The surface this antibody covers is a mixed one. Helices supply small and oily side chains plus some acidic ones, and next to them lies a stretch of strand and loop crowded with arginines. It belongs to a winged helix DNA-binding protein from Hephaestia caeni, and the binder is an antibody Fv (VH plus VL). Everything said here about structure or binding comes from computer prediction; nothing has been measured.

Target sequence: MAAADASEPAMGGEVSSVGAEDDAATLAAGVQVIMRMRSLRSNFFEETLFADPAWDMMLDLMEARLRRTKVSISSLCAAGRVPATTALRWVKTLTEKGILVRRPDAGDRRRVYVELSDSAAEAMMGWLSVARQHLVRAAA

Starting binder: VH: EVQLVESGGGLVQPGGSLRLSCAASGFYLLLYDMHWVRQSPGKGLEWVARIIPSIGDTRYADSVKGRFTISADTSKNTAYLQMNSLRAEDTAIYYCSRTVSYPDNYFNYWGQGTLVTVSS VL: DIQMTQSPILLSASVGDRVTITCRASQDISDYLAWYQQRTNGSPRLLIYSADDLYSGVPSRFSGSRSGTDFTLTISSLQPEDEADYYCQQLYSDPLTFGAGTKVEIK

Residues are numbered sequentially along each chain. In the starting model, heavy-chain CDR-H1 does much of the work. Y28 and L31 lie against target A121, E122, M125 and G126, L30 reaches A24, and D33 forms a salt bridge with R68. CDR-H2 rests I52 and I55 on R68, while CDR-H3 reaches R65 and R103. On the light chain, D31 pairs with R109 and Y32 sits on A106.

Each mutant below is built on the best design so far, which I call the baseline, and is compared with it.

### Mutant 1: light-chain D31Y

The light-chain substitution D31Y comes out ahead of the starting design in the prediction, so it becomes the baseline. D31, in CDR-L1, makes a salt bridge with target R109. Y31 gives up that charge pair and packs on the same arginine instead, with some shift in the overall pose. A likely reason is that a large aromatic ring offers an arginine side chain more surface to lie against than a short aspartate does.

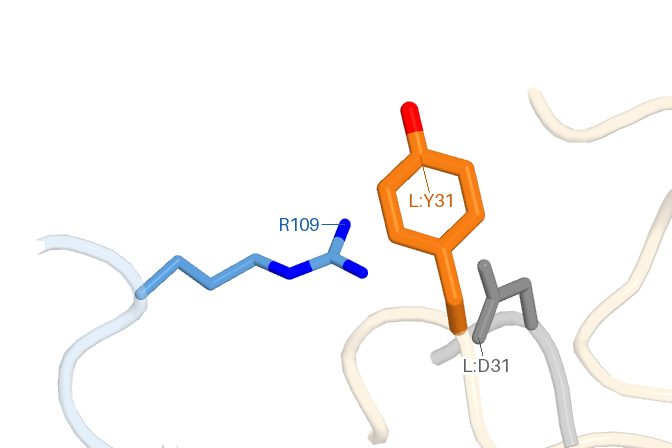
Light-chain D31Y beside target R109, with the old side chain in gray, the new one in orange and the target residue in blue. In every panel, a dashed line is a polar contact in that particular model; the discussion ignores those that don't recur across predictions.

### Mutant 2: heavy-chain I55L and Y102T, light-chain Y32R

These three substitutions together make no real difference to predicted binding, and the baseline stays. In CDR-H2, L55 packs on target R68 just as I55 does. In CDR-H3, Y102 has a backbone H-bond to R68 and packs on it; T102 loses both and only grazes E115. In CDR-L1, R32 still packs on A106, as Y32 does. The pose shifts, and heavy-chain S54 picks up an H-bond to R68, which may offset part of what Y102 gives up.

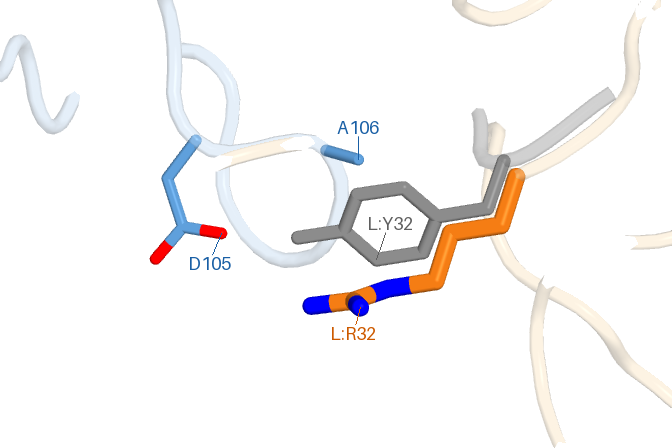
Light-chain Y32R near target D105 and A106, with the old binder laid onto the new pose.

### Mutant 3: heavy-chain Y28R and I55L, light-chain Y31D

This combination is expected to hurt binding badly, so the baseline is unchanged. The model gives no trustworthy placement for the mutant, so only the old contacts can be read. Heavy-chain Y28, in CDR-H1, has a backbone H-bond to target E122 and packs on E122, M125 and G126. I55 packs on R68, and light-chain Y31 packs on R109. Arginine at 28 could suit E122 by charge, but it has no aromatic ring to lay over M125 and G126, which may be part of the problem. With three changes at once, the blame can't be assigned.

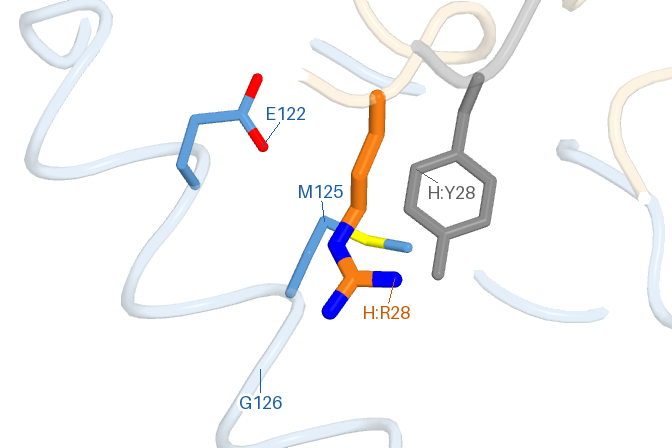
Heavy-chain Y28R with target E122, M125 and G126.

### Mutant 4: heavy-chain F27K and D104T, light-chain Y92W

Taken together, these substitutions score below the baseline, which is kept. K27 touches target E122 only lightly, as F27 does. D104, in CDR-H3, has a slight contact with R103, and T104 has no lasting one; threonine has no charge to offer an arginine. Light-chain position 92 has no steady target contact with either residue. The pose also moves: Y28 loses its backbone H-bond to E122, while light-chain Y31 gains a backbone-to-backbone H-bond with A106 and D53 gains a salt bridge with R109. Those gains evidently don't make up the difference in the prediction.

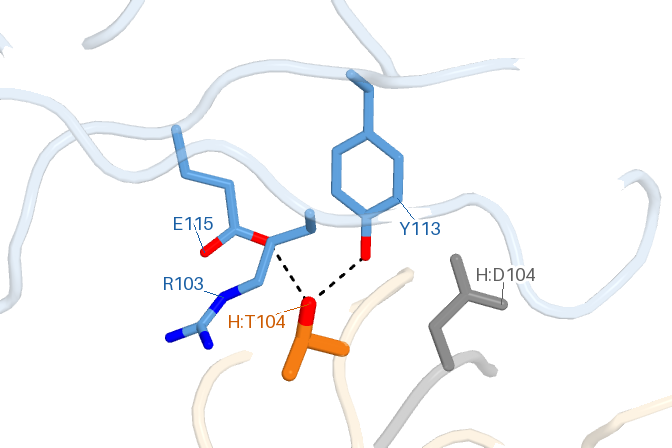
Heavy-chain D104T near target R103, Y113 and E115, with the old binder laid onto the new pose.

### Mutant 5: heavy-chain Y28S, R98Y and V100Y

This mutant is predicted to bind much more weakly, and the baseline stands. Again there is no reliable pose to inspect. What is at stake is Y28's hold on E122, M125 and G126, a salt bridge from R98 in CDR-H3 to target D118, and a light touch by V100 on R103 and D118. Tyrosine at 98 can't replace the positive charge facing D118, and serine at 28 is far smaller than tyrosine. Either could plausibly matter, but the mutant doesn't separate them.

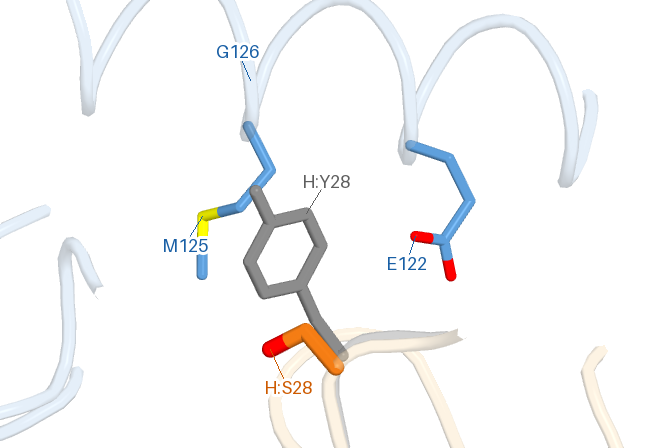
Heavy-chain Y28S near target E122, M125 and G126, with the mutant laid onto the earlier design's pose.

### Mutant 6: heavy-chain L31V

This single substitution falls far behind the baseline in the prediction and is not kept. L31, in CDR-H1, packs on target A121, E122 and M125, and its backbone H-bonds to R65. The model can't place V31 with confidence, so its new contacts are unknown. Valine is just as oily but shorter, so it probably fills this helical surface less well. Since nothing else changes, the predicted loss does belong to position 31.

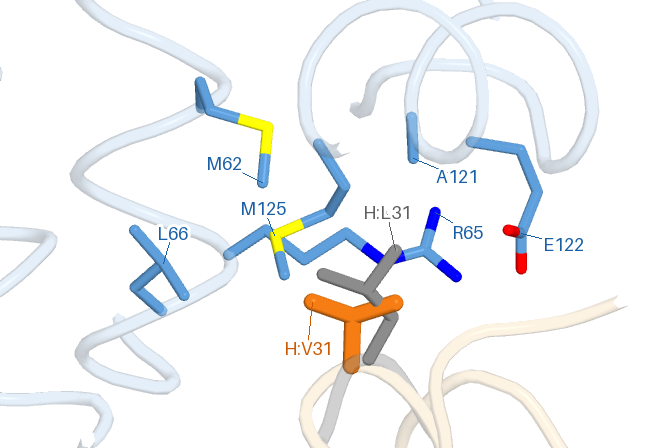
Heavy-chain L31V with target M62, R65, L66, A121, E122 and M125.

### Mutant 7: light-chain Y31R

Swapping light-chain Y31 for arginine is expected to hurt, and Y31 stays in the baseline. Y31 packs on target R109. R31 keeps no steady contact with the target, and the pose shifts. The simplest inference is charge: a second arginine is poorly suited to sit against R109.

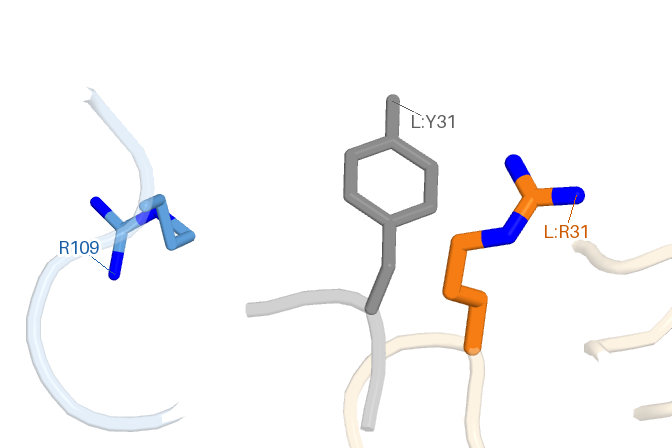
Light-chain Y31R beside target R109.

### Mutant 8: heavy-chain D33E and I55L, light-chain S30D

Here the prediction drops a long way below the baseline, which carries on unchanged. There is no dependable pose. In the baseline, heavy-chain D33 makes a salt bridge with target R68, I55 packs on that same arginine, and light-chain S30 only brushes A106. Glutamate keeps the negative charge of D33 but is longer, so a tight fit at 33 may be what suffers. This mutant alone can't show that.

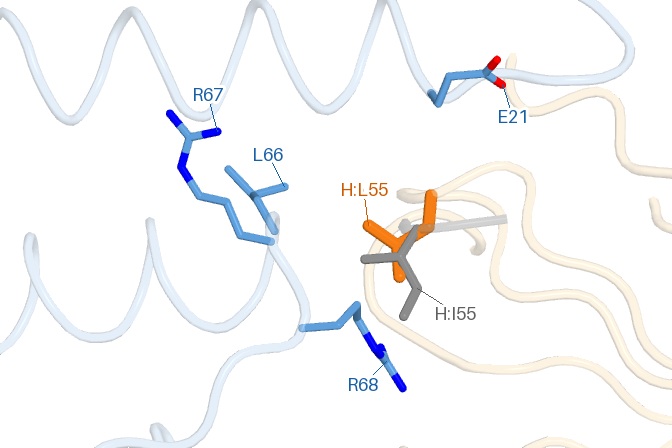
Heavy-chain I55L, as part of this mutant, near target E21, L66, R67 and R68.

### Mutant 9: heavy-chain I55L

On its own, I55L leaves predicted binding about level with the baseline, so it isn't carried forward here. L55 packs on target R68 as I55 does, and heavy-chain P103 gains packing on K70. Leucine and isoleucine are the same size and equally oily, which fits the flat result. It also makes I55L an unlikely main culprit in mutants 3 and 8.

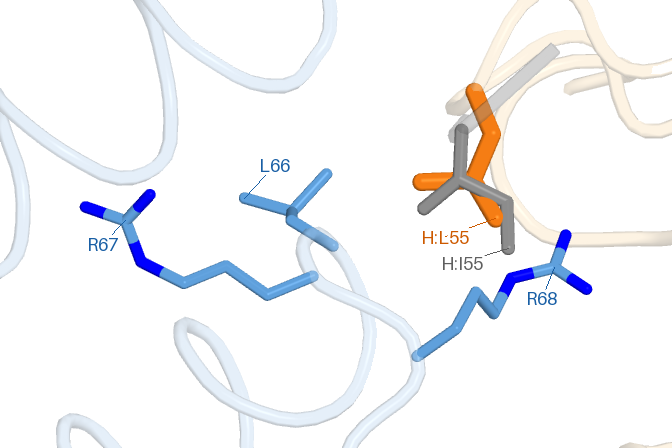
Heavy-chain I55L with target L66, R67 and R68.

### Mutant 10: heavy-chain D33E, I55L and Y102T

This trio is predicted to bind far more weakly, and the baseline remains. The pose is again unreliable, so the fate of D33's salt bridge with R68, and of Y102's contacts with the same residue, can't be read. Compare mutant 2, though: I55L and Y102T appear there together, with light-chain Y32R, at no real cost. That points to D33E, and suggests that the extra length of glutamate is poorly tolerated, though no mutant tests it alone.

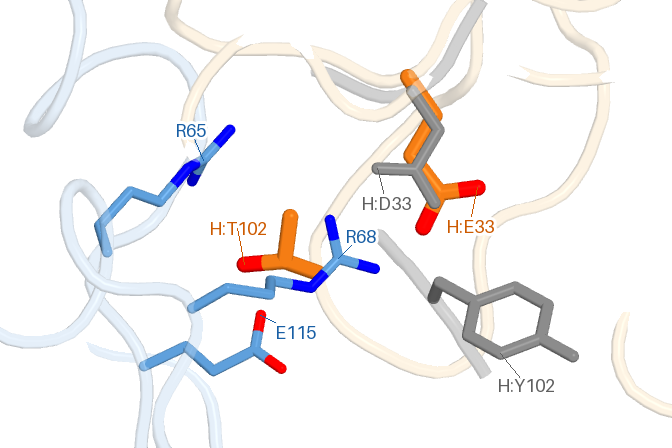
Heavy-chain Y102T and D33E near target R65, R68 and E115, with the mutant laid onto the earlier design's pose.

### Mutant 11: heavy-chain V100S and Y102T, light-chain S30G

Together these come out ahead in the prediction, and all three enter the baseline. The contacts don't explain why. S100 grazes target D118, where V100 grazes both R103 and D118. T102 gives up Y102's backbone H-bond to R68 and its packing there for light touches on R68, R103 and E115. Light-chain G30 brushes A106 much as S30 does. Credit belongs to the set, not to any one member.

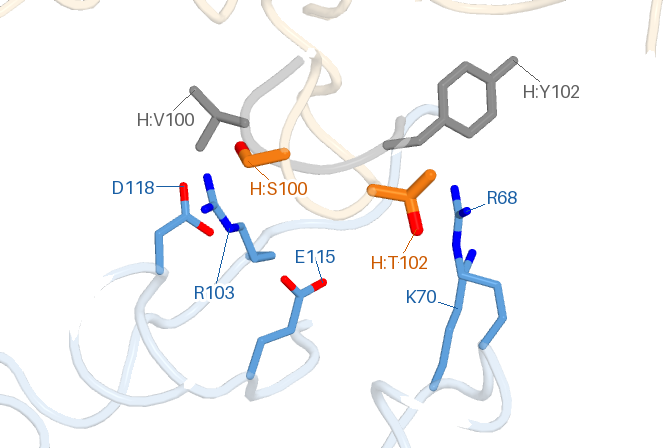
Heavy-chain Y102T and V100S with target R68, K70, R103, E115 and D118.

### Mutant 12: heavy-chain L30D and S101I, light-chain D52N

This mutant scores below the baseline, so none of its changes is kept. Several contacts actually improve. I101 packs on target R65, which S101 barely reaches; L31 also packs on R65; Y32 gains a backbone H-bond to R68; and S54 H-bonds to the backbone of L66. D30 moves from A24 to pack on L27 and M125, an oily setting for a charged side chain. In CDR-L2, D52 has a salt bridge with R109 that neutral N52 can't make. That loss may contribute, but the effects are not separated.

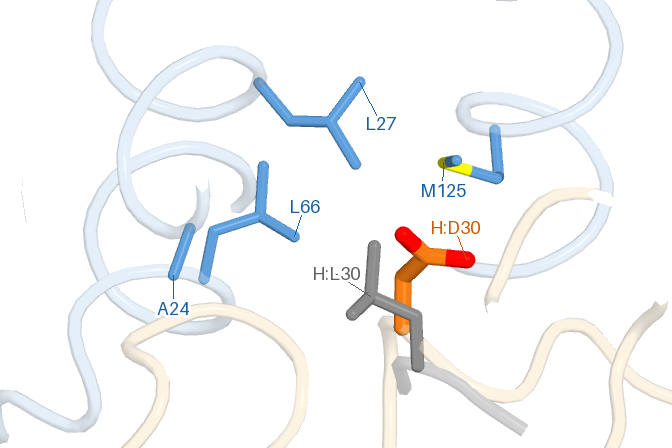
Heavy-chain L30D with target A24, L27, L66 and M125.

### Mutant 13: heavy-chain F27L

This lone substitution is predicted to bind more weakly than the baseline, and F27 stays. Its direct contact hardly changes, since F27 and L27 both just touch target E122. The differences are elsewhere, after a shift in pose. Light-chain S50 loses its backbone H-bond to R109, D52 loses its salt bridge with R109, and light-chain R66 ends up close to that arginine with the same charge. L31 does gain packing on R65. The weakened light-chain grip on R109 is a reasonable explanation, though how position 27 causes it isn't visible.

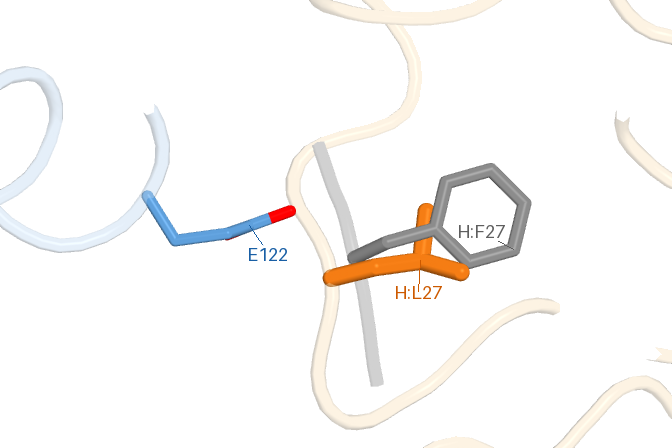
Heavy-chain F27L near target E122.

### Mutant 14: heavy-chain I55L and Y106G, light-chain Y92K

The combination is expected to help, and all three substitutions join the baseline. L55 still packs on target R68. G106 drops the faint contact Y106 has with R103, and light-chain position 92 touches nothing steadily before or after. The gains come from residues that don't change: heavy-chain Y32 forms a backbone H-bond to R68, S54 an H-bond to R68, and T102 an H-bond to E115. These polar contacts fit the result, but which substitution brings them about is unclear.

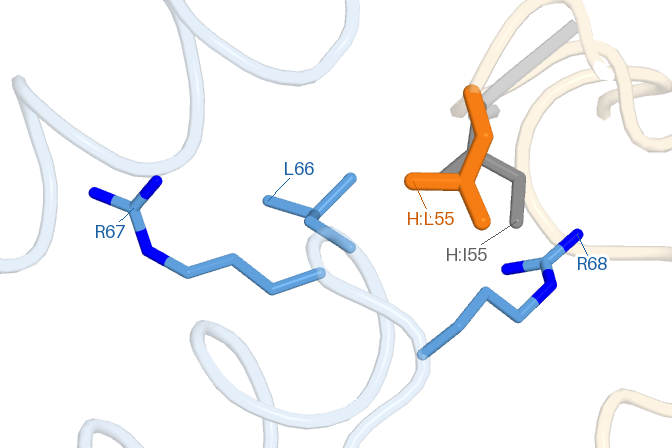
Heavy-chain I55L, as part of this mutant, with target L66, R67 and R68.

### Mutant 15: heavy-chain L55F, light-chain Y32S and Y49P

This set comes out behind in the prediction, and the baseline holds. F55 packs on both target R67 and R68, and heavy-chain L30 gains a backbone H-bond to R68. On the light chain, Y32 has an H-bond to D105 and packs on A106 and G107, while S32 only skims A106. P49 loses a slight touch on R103. Serine is probably too small to cover what Y32 covers, though the three changes can't be told apart.

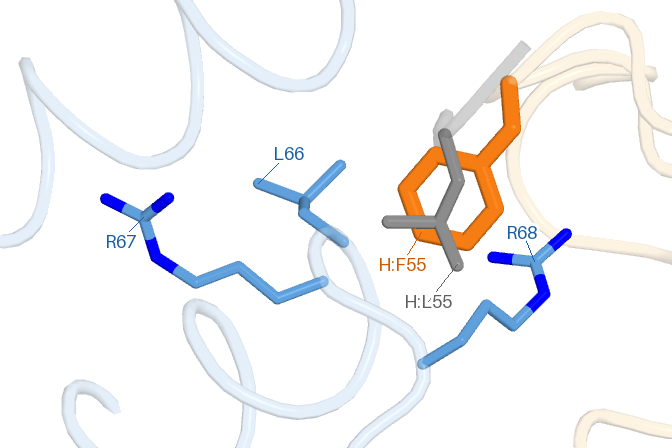
Heavy-chain L55F with target L66, R67 and R68.

### Where it ends up

The best design is mutant 14, predicted to bind much more tightly than the start. It carries heavy-chain I55L, V100S, Y102T and Y106G, and light-chain S30G, D31Y and Y92K.

Final binder: VH: EVQLVESGGGLVQPGGSLRLSCAASGFYLLLYDMHWVRQSPGKGLEWVARIIPSLGDTRYADSVKGRFTISADTSKNTAYLQMNSLRAEDTAIYYCSRTSSTPDNGFNYWGQGTLVTVSS VL: DIQMTQSPILLSASVGDRVTITCRASQDIGYYLAWYQQRTNGSPRLLIYSADDLYSGVPSRFSGSRSGTDFTLTISSLQPEDEADYYCQQLKSDPLTFGAGTKVEIK

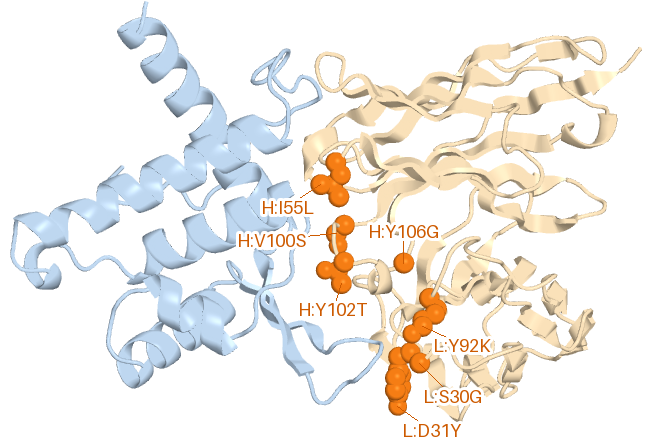
The whole final complex, with the target in pale blue, the binder in pale orange and the side chains that differ from the start as orange spheres.

### What this target wants from a binder

The predictions favor an oily, well-filled CDR-H1 against the helices. Leucine at heavy-chain 31 is the clearest case, since even valine alone is costly. Tyrosine at 28 looks important too, as both mutants that replace it fare very badly, though always with other changes. Keep F27, even though its own contact is slight.

The arginines want acidic or aromatic partners. Aspartate at heavy-chain 33 suits R68, and glutamate there is best avoided, with the caveat that it is never tried alone. For R109, the predictions favor tyrosine at light-chain 31 over aspartate or arginine, backed by D52 and D53. Near A106, light-chain 32 favors a side chain with some reach; serine looks too small. Where the target turns acidic, at D118, R98 is the natural match.

Heavy-chain 55 is forgiving: isoleucine and leucine serve about equally on R68. The changes at 100, 102 and 106, and at light-chain 30 and 92, are favored only as parts of winning sets, so treat them as compatible, not as proven improvements.